The target was a nucleotidyltransferase from Chloroflexota.

Target sequence: MERVRERLDEALKALATLDKLVGLPKPTDIERDAAIQRFEYTFEMTWKAAQAYITDQGLLEASSPKNVIRASFKAGLFDEETAEKFMRLVNDRNSTVHTYKEEFAIQLYTRLAGHAALLRLWLVEIQMRIE

Starting nanobody, numbered sequentially along its chain: QVQLAESGGGLVQAGGSLRLSCAASGRTDSLLGMGWFRQAPGKERDFVAGISFSSGNTYYADSVKGRFTITRDNYKNTLYLQMDSLKPEDTAVYYCKGYLALTRPRGSSDVWGQGTLVTVSS

In silico complex, binder last:
């Protein structure tokens, strides 16, 4: 439980840094690139916190982001529609290797606000469970 | 930009009931959930009950399961805590907490009410 709280706190701090950079009407290329990096890190911290929670509860073993999302859905952390949005978020996370292409990075940036909201939803649900 | 106001606290005999209310105002569309915490004299603030707005899940501390019920009035942005079978151990200041979705323009990820005192006499 203490490890879950530590990972949760780290993920929430990471999310706060991402939240400052999403949804800007005209982001600079520096702001956009920073937001993409913050998204990568926040996603990593978020699914690792969820993994720690799943393991602490003795639920299904999950060693990949998609499997942790599936386990979280089965545990009732969110509904099927939200789980589908998380799968699209994972696909965007996997595609960040292509952000050296400016057009792709611009398009990805437009989705980051929605992704940040999804990540916060996940973290708050875990927070309420370990309260 | 969210304010929480508790009401409904008071003095009640053991075995009695009270209903606490927490009215949310301001940017209430930024709430992902709400909960109740309590602080007895000389103790830390402890979780009592919570509700997630995104999942609909309700959560209860073991010490209150079966006695307390958390509910929400979606139209009035009001959280309720029905407290039945009250015990002297339930005596505390009860605080309403809001779990915020957004940190912009600038704010804490948490918001708290000022608290309402519940005293359960034996």
């Amino acid at each position: 439980m203490e490890r879950v709280r530590e990972r949760l706190d780290e993920a929430l701090k990471a999310l706060a840094t991402l939240d400052k950079l999403v949804g800007l009407p005209k982001p600079t290329d520096i702001e956009r690139d920073a937001a993409i990096q913050r998204f990568e890190y926040t996603f990593e911290m978020t699914w690792k916190a969820a993994q720690a929670y799943i393991t602490d509860q003795g639920l299904l073993e999950a060693s990949s982001p998609k499997n942790v999302i599936r386990a979280s859905f089965k545990a009732g952390l969110f509904d099927e529609e939200t789980a589908e949005k998380f799968m699209r978020l994972v696909n965007d996370r996997n595609s960040t290797v292509h952000t050296y292409k400016e057009e792709f990075a611009i398009q990805l940036y437009t989705r980051l606000a929605g992704h940040a909201a999804l990540l916060r939803l996940w973290l708050v649900e875990i927070q309420m469970r370990i309260e | 930009q969210v304010q929480l106001a508790e009401s409904g606290g008071g003095l009640v005999q053991a075995g009695g009931s009270l209903r606490l209310s927490c009215a949310a105002s301001g940017r209430t569309d930024s709430l992902l959930g709400m909960g109740w915490f309590r602080q007895a004299p000389g103790k830390e603030r402890d979780f009592v009950a919570g509700i997630s707005f995104s999942s609909g899940n309700t959560y209860y501390a073991d010490s209150v399961k079966g006695r307390f019920t958390i509910t929400r009035d979606n139209y009035k942005n009001t959280l309720y805590l029905q407290m039945d079978s009250l015990k002297p151990e339930d005596t505390a200041v009860y605080y309403c907490k809001g779990y915020l979705a957004l940190t912009r323009p600038r704010g804490s990820s948490d918001v708290w009410g000022q608290g309402t005192l519940v005293t359960v006499s034996s």

All structures and binding changes here came from a computational model assessing predicted interfaces, and none was measured.

## Step 1: Positions 51, 97, 99 and 101

With isoleucine 51 to valine, lysine 97 to arginine, tyrosine 99 to tryptophan and alanine 101 to leucine, the binder was expected to bind less tightly than the starting design, which remained the incumbent. In the binder's CDR3 loop, Lys97 had formed a salt bridge with target Glu131, and Tyr99 had hydrogen-bonded to it. Arg97 kept the charge but only grazed Glu131, while Trp99 bonded to target Gln127 instead. Leaving the carboxylate without these partners may have been costly.

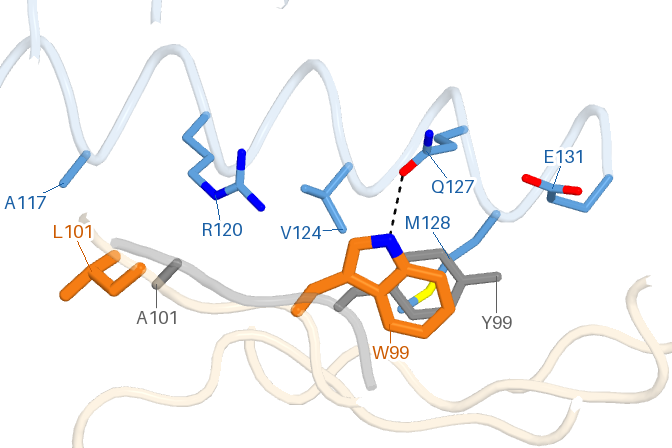
Tyrosine 99 to tryptophan and alanine 101 to leucine near target Arg120, Gln127 and Glu131, with old side chains gray, new ones orange and target residues blue. Here and below, any dashes link polar atoms that lie close in one sampled model; a bond that most other predictions lack is treated as absent in the text.

## Step 2: Positions 100 and 109

The variant with leucine 100 to isoleucine and serine 109 to glycine, both in CDR3, had lower predicted affinity than the incumbent. Ile100 gained a backbone hydrogen bond to target Arg120, but binder Leu32 lost its contact with target Val124, perhaps offsetting the gain.

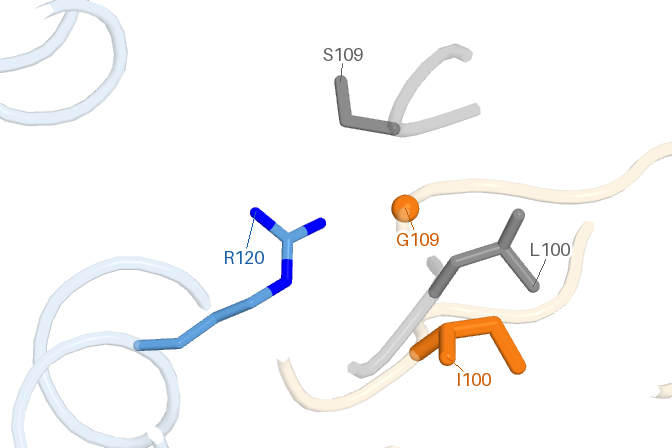
Leucine 100 to isoleucine and serine 109 to glycine beside target Arg120.

## Step 3: Positions 32, 51, 99 and 101

Modelling leucine 32 to isoleucine, isoleucine 51 to leucine, tyrosine 99 to leucine and alanine 101 to serine suggested much poorer binding. No reliable complex emerged. Binder Tyr99 had rested against target Val124, Gln127 and Met128 while bonding to Glu131. Leucine offers neither its ring nor its hydroxyl, a plausible but untested cause.

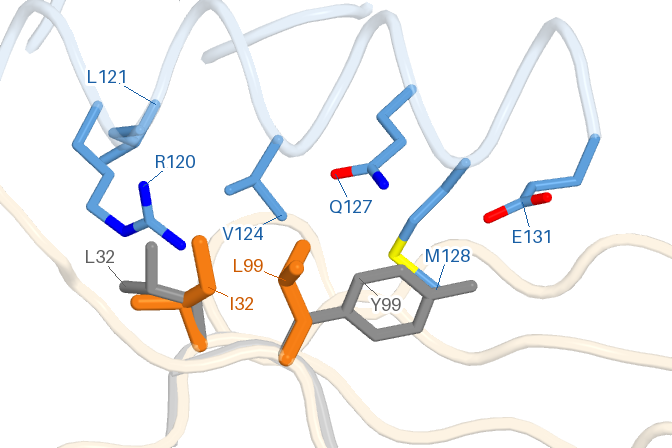
Tyrosine 99 to leucine and leucine 32 to isoleucine, overlaid on the incumbent's pose near target Val124, Met128 and Glu131.

## Step 4: Positions 100 and 109

Between the incumbent and a variant with leucine 100 to threonine and serine 109 to glutamine, the predicted advantage went to the incumbent. Thr100 gained a backbone hydrogen bond to target Arg120 as binder Ala101 lost one, and Gln109 remained peripheral. These contacts did not clearly explain the decline.

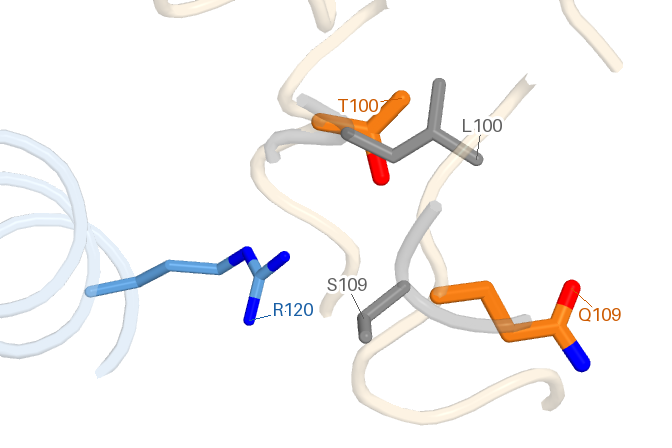
Leucine 100 to threonine and serine 109 to glutamine beside target Arg120.

## Step 5: Positions 32 and 52

With leucine 32 to valine in CDR1 and serine 52 to isoleucine in CDR2, weaker binding was expected. Val32 no longer reached target Arg120. Ile52 traded a hydrogen bond to target Glu125 for packing against Val124, Glu125 and Met128, and the binder's polar links to Glu131 disappeared. Added hydrophobic contact apparently did not repay these losses.

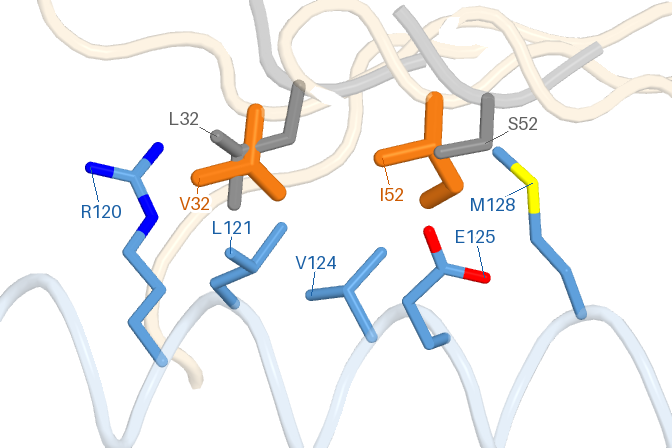
Serine 52 to isoleucine and leucine 32 to valine near target Arg120, Val124 and Glu125.

## Step 6: Positions 102 and 109

The variant with leucine 102 to phenylalanine and serine 109 to phenylalanine had higher predicted affinity and became the incumbent. Ser109 had only brushed target Arg120, whereas Phe109 lay against Leu15, Ala16 and Arg120. A broad ring suits such a surface of small and branched hydrocarbon groups beside an arginine's long stem. Phe102 hardly met the target, so Phe109 was the likelier contributor, though neither was tested alone. Binder Arg104 also gained a hydrogen bond to the backbone of target Asp19, and Leu100 replaced Ala101 as the backbone partner of Arg120.

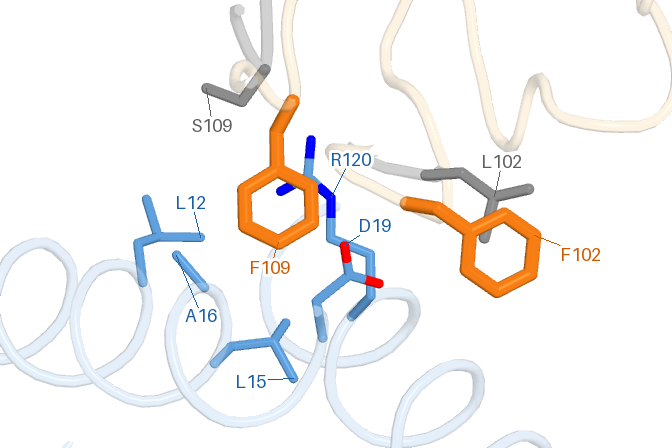
Serine 109 to phenylalanine and leucine 102 to phenylalanine near target Leu15, Ala16, Asp19 and Arg120.

## Step 7: Positions 52, 97, 99 and 109

Modelling serine 52 to tyrosine, lysine 97 to histidine, tyrosine 99 to asparagine and phenylalanine 109 to glutamate suggested far poorer binding. The binder could not be placed with confidence. The substitutions altered partners of target Glu125 and Glu131 and put a charge where the Phe109 ring had been, so several causes were possible.

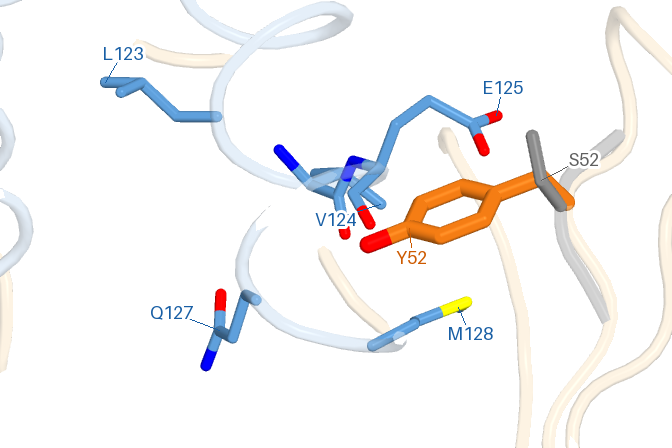
Serine 52 to tyrosine, overlaid on the incumbent's pose near target Val124, Glu125 and Met128.

## Step 8: Positions 100, 103, 104 and 109

Against a variant with leucine 100 to aspartate, threonine 103 to serine, arginine 104 to tyrosine and phenylalanine 109 to leucine, the incumbent held a large predicted advantage. Binder Thr103 and Arg104 had both hydrogen-bonded to target Asp19, but their replacements made no stable contact. Leu109 met target Leu12 and bonded to Arg120 through the backbone, yet abandoned Leu15 and Ala16. CDR3 seemed to have loosened its hold on this helix.

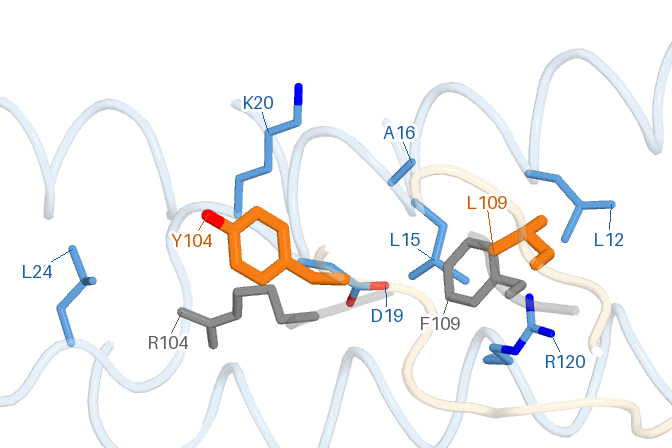
Phenylalanine 109 to leucine and arginine 104 to tyrosine near target Leu12, Leu15, Ala16 and Asp19.

## Step 9: Positions 59 and 100

With tyrosine 59 to phenylalanine and leucine 100 to phenylalanine, the binder was expected to bind less tightly. In CDR2, Phe59 preserved the ring's contact with target Met128 and Arg129 but, lacking a hydroxyl, lost the hydrogen bonds to Glu125 and Arg129. That may have mattered, although binder Arg104 also lost its bonds to the target backbone.

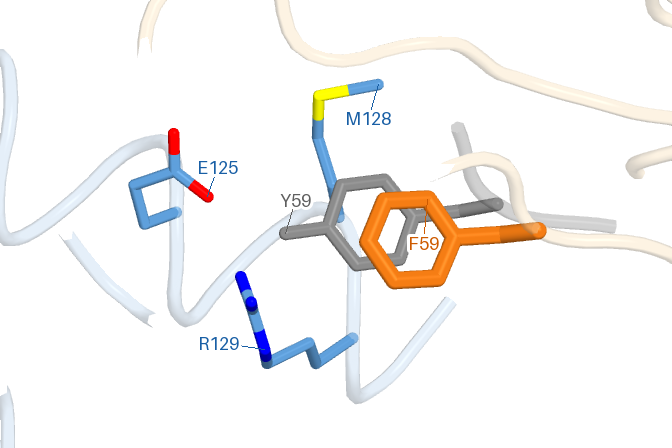
Tyrosine 59 to phenylalanine beside target Glu125, Met128 and Arg129.

## Step 10: Positions 50, 54, 100 and 109

The variant with glycine 50 to glutamine, serine 54 to arginine, leucine 100 to tryptophan and phenylalanine 109 to leucine had far lower predicted affinity. Its placement was uncertain. Binder Gly50 had been near target Met128, and Ser54 against Leu121, so larger replacements may have crowded the interface.

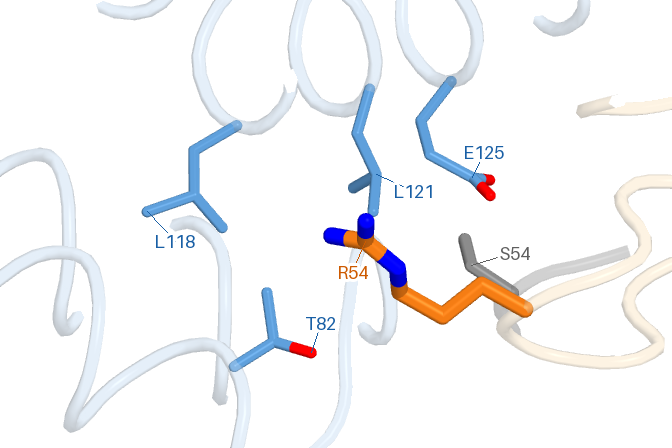
Serine 54 to arginine, overlaid on the incumbent's pose near target Leu121 and Glu125.

## Step 11: Positions 100 and 102

Modelling leucine 100 to asparagine and phenylalanine 102 to glycine suggested much poorer binding. No dependable pose was found, although Leu100 had bonded to target Arg120 only through the backbone and Phe102 had merely skimmed Asp19. The contacts offered little explanation, but these bulky residues may have supported the shape of CDR3.

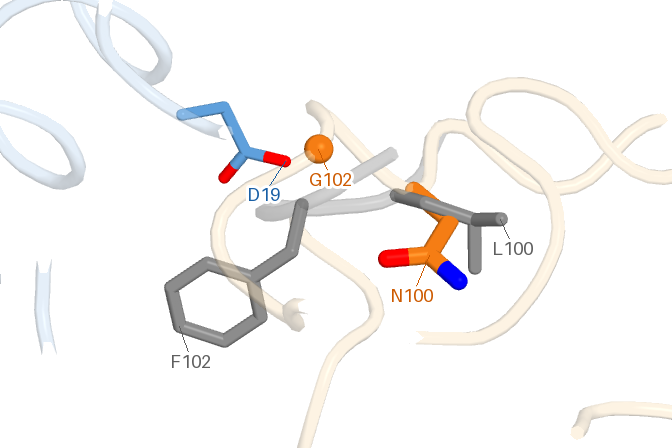
Leucine 100 to asparagine and phenylalanine 102 to glycine, overlaid on the incumbent's pose near target Asp19.

## Step 12: Positions 102 and 109

Compared with phenylalanine 102 to methionine plus phenylalanine 109 to glutamine, the incumbent had a wide predicted advantage. Position 102 stayed peripheral, while polar Gln109 left target Leu15 and Ala16 and only grazed Arg120. Binder Arg104 lost its bonds to the target backbone too. The result was consistent with the ring at 109 anchoring the loop.

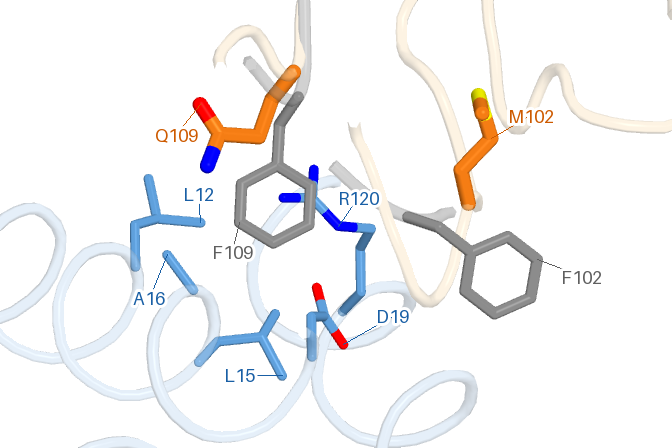
Phenylalanine 109 to glutamine and phenylalanine 102 to methionine near target Leu15, Ala16, Asp19 and Arg120.

## Step 13: Positions 109 and 110

With phenylalanine 109 to isoleucine and aspartate 110 to phenylalanine, far weaker binding was expected. Ile109 touched target Leu12 in place of Leu15, Ala16 and Arg120, and Phe110 found no lasting partner. Hydrophobic character at 109 appeared insufficient, and a ring next door did not compensate.

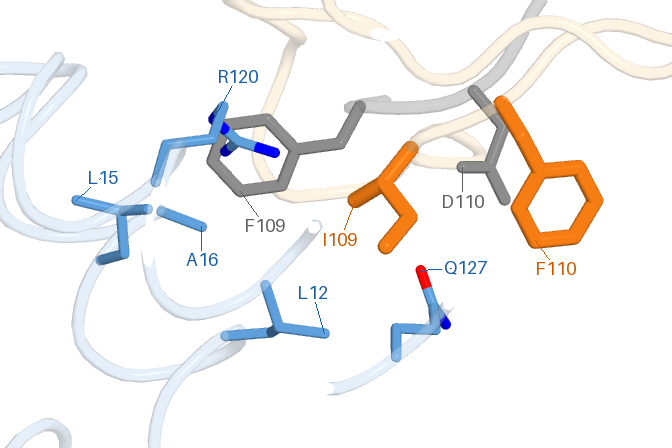
Phenylalanine 109 to isoleucine and aspartate 110 to phenylalanine near target Leu12, Leu15, Ala16 and Arg120.

## Step 14: Positions 32, 59, 99 and 109

The variant with leucine 32 to proline, tyrosine 59 to tryptophan, tyrosine 99 to glutamate and phenylalanine 109 to tyrosine had much lower predicted affinity. No credible complex was obtained. Both original tyrosine hydroxyls were gone, and Glu99 risked repelling target Glu131. Tyr109 could not be judged amid these changes.

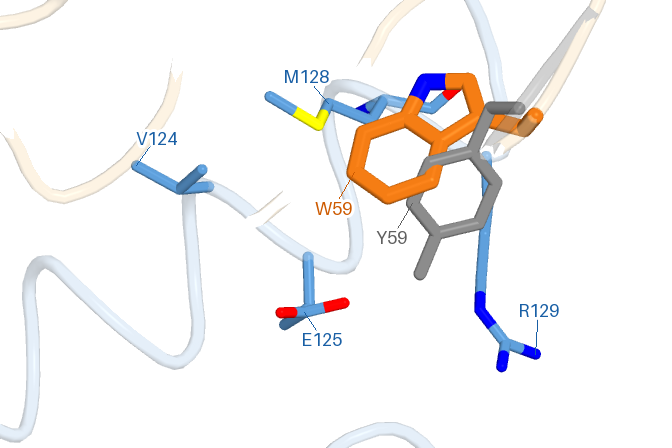
Tyrosine 59 to tryptophan, overlaid on the incumbent's pose near target Glu125, Met128 and Arg129.

## Step 15: Positions 51, 52, 103 and 109

Modelling isoleucine 51 to serine, serine 52 to glycine, threonine 103 to asparagine and phenylalanine 109 to glutamine suggested far poorer binding. Gln109 hydrogen-bonded to target Asp19 and Arg120, and binder Asp110 gained a salt bridge to Arg120. However, Gly52 lost the bond to target Glu125, Asn103 disengaged, and the Lys97 bridge to Glu131 broke. The new polar contacts apparently could not replace these or the ring's packing.

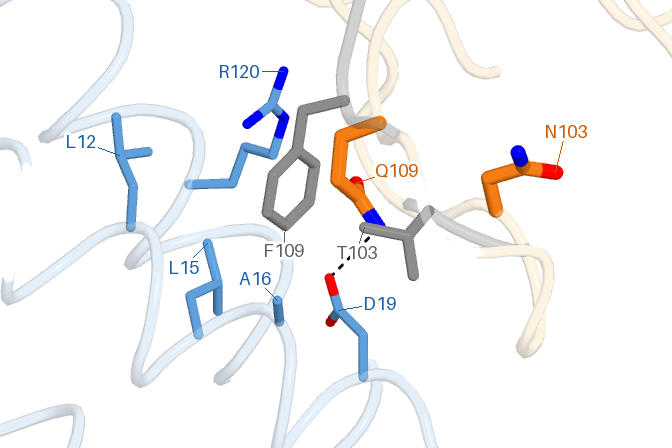
Phenylalanine 109 to glutamine and threonine 103 to asparagine near target Ala16, Asp19 and Arg120.

## Step 16: Positions 53, 54, 55 and 103

Against the incumbent, a variant with phenylalanine 53 to leucine, serine 54 to valine, serine 55 to threonine and threonine 103 to alanine held the predicted advantage and replaced it. Position 53 stayed clear of the target. Val54 offered target Leu121 a nonpolar partner, and Thr55 kept the hydrogen bond to Glu125 while adding packing against it. Ala103 retained contact with target Ala16 and the backbone bond to Asp19, so the threonine hydroxyl seemed dispensable. Better CDR2 packing may have outweighed the loss of binder Arg104's bonds, but no substitution was isolated.

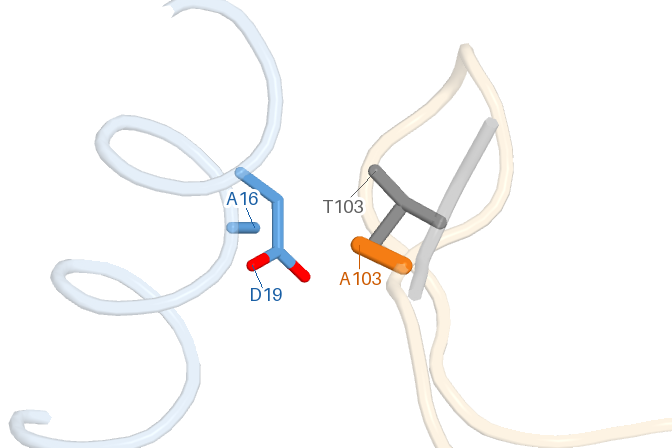
Threonine 103 to alanine beside target Ala16 and Asp19.

## Step 17: Positions 57, 59, 97 and 109

With asparagine 57 to glutamate, tyrosine 59 to tryptophan, lysine 97 to asparagine and phenylalanine 109 to isoleucine, the binder was expected to bind far less tightly. Its position could not be established. Glu57 may have brought like charge near target Glu125, Asn97 could form no salt bridge with Glu131, and the ring at 109, which by then also reached target Leu12, was gone.

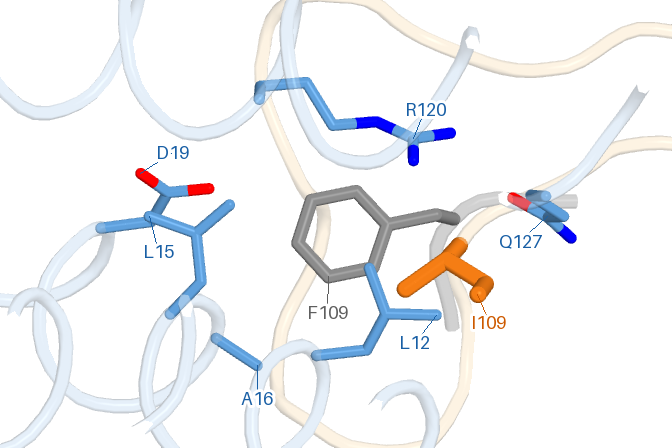
Phenylalanine 109 to isoleucine, overlaid on the incumbent's pose near target Leu12, Leu15, Ala16 and Arg120.

## Step 18: Positions 59 and 99

The variant with tyrosine 59 to arginine and tyrosine 99 to glutamate had far lower predicted affinity. The model settled on no convincing arrangement. Both rings had lain against target Met128, and their replacements risked like-charge repulsion, Arg59 with target Arg129 and Glu99 with Glu131.

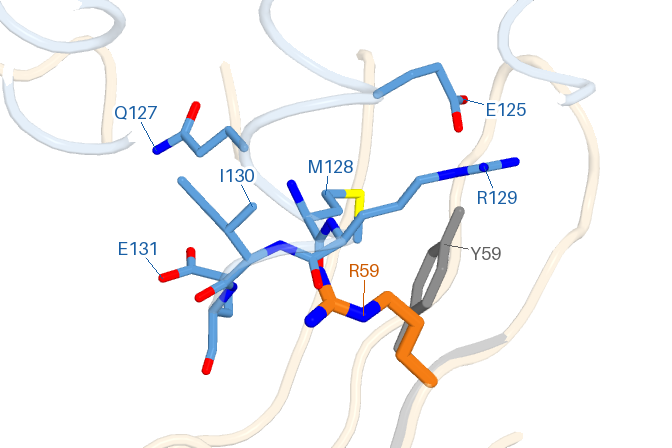
Tyrosine 59 to arginine, overlaid on the incumbent's pose near target Glu125, Met128 and Arg129.

## The design and its target

The best design came from step 16 and carried the substitutions of steps 6 and 16. Its modelled interface was confident, and its predicted binding was far better than the starting design's.

Final sequence: QVQLAESGGGLVQAGGSLRLSCAASGRTDSLLGMGWFRQAPGKERDFVAGISLVTGNTYYADSVKGRFTITRDNYKNTLYLQMDSLKPEDTAVYYCKGYLAFARPRGSFDVWGQGTLVTVSS

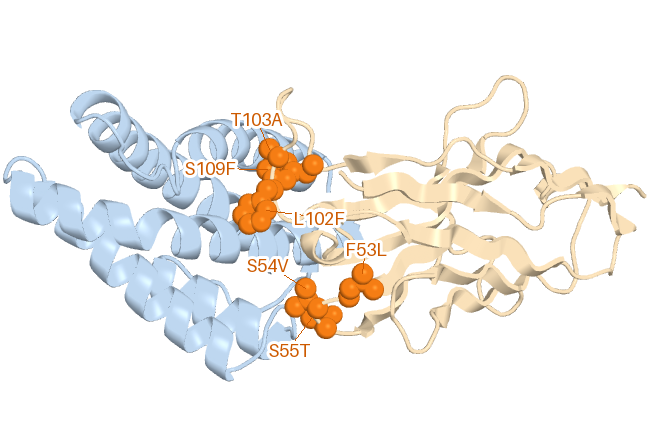
The whole final complex, with the target pale blue, the binder pale orange and side chains that differ from the start as orange spheres.

Around target Val124, Met128 and the charged residues nearby, the predictions favored rings that also carry a hydroxyl. Binder Tyr59 bonded to Glu125 and Arg129, and Tyr99 to Glu131, which also paired with binder Lys97. They favored small hydroxyl side chains at binder positions 52 and 55 for target Glu125, and nonpolar Leu32 and Val54 against Leu121. On the other side of the interface, they favored phenylalanine at 109 across target Leu12, Leu15, Ala16 and Arg120, with Leu100 and a compact Ala103 making backbone bonds to Arg120 and Asp19.

The predictions disfavored variants that replaced either tyrosine or Lys97, removed the hydroxyl at 52, put glycine at 102, or exchanged Phe109 for an aliphatic or polar residue. Every step combined substitutions, so these preferences remained inferences about individual positions.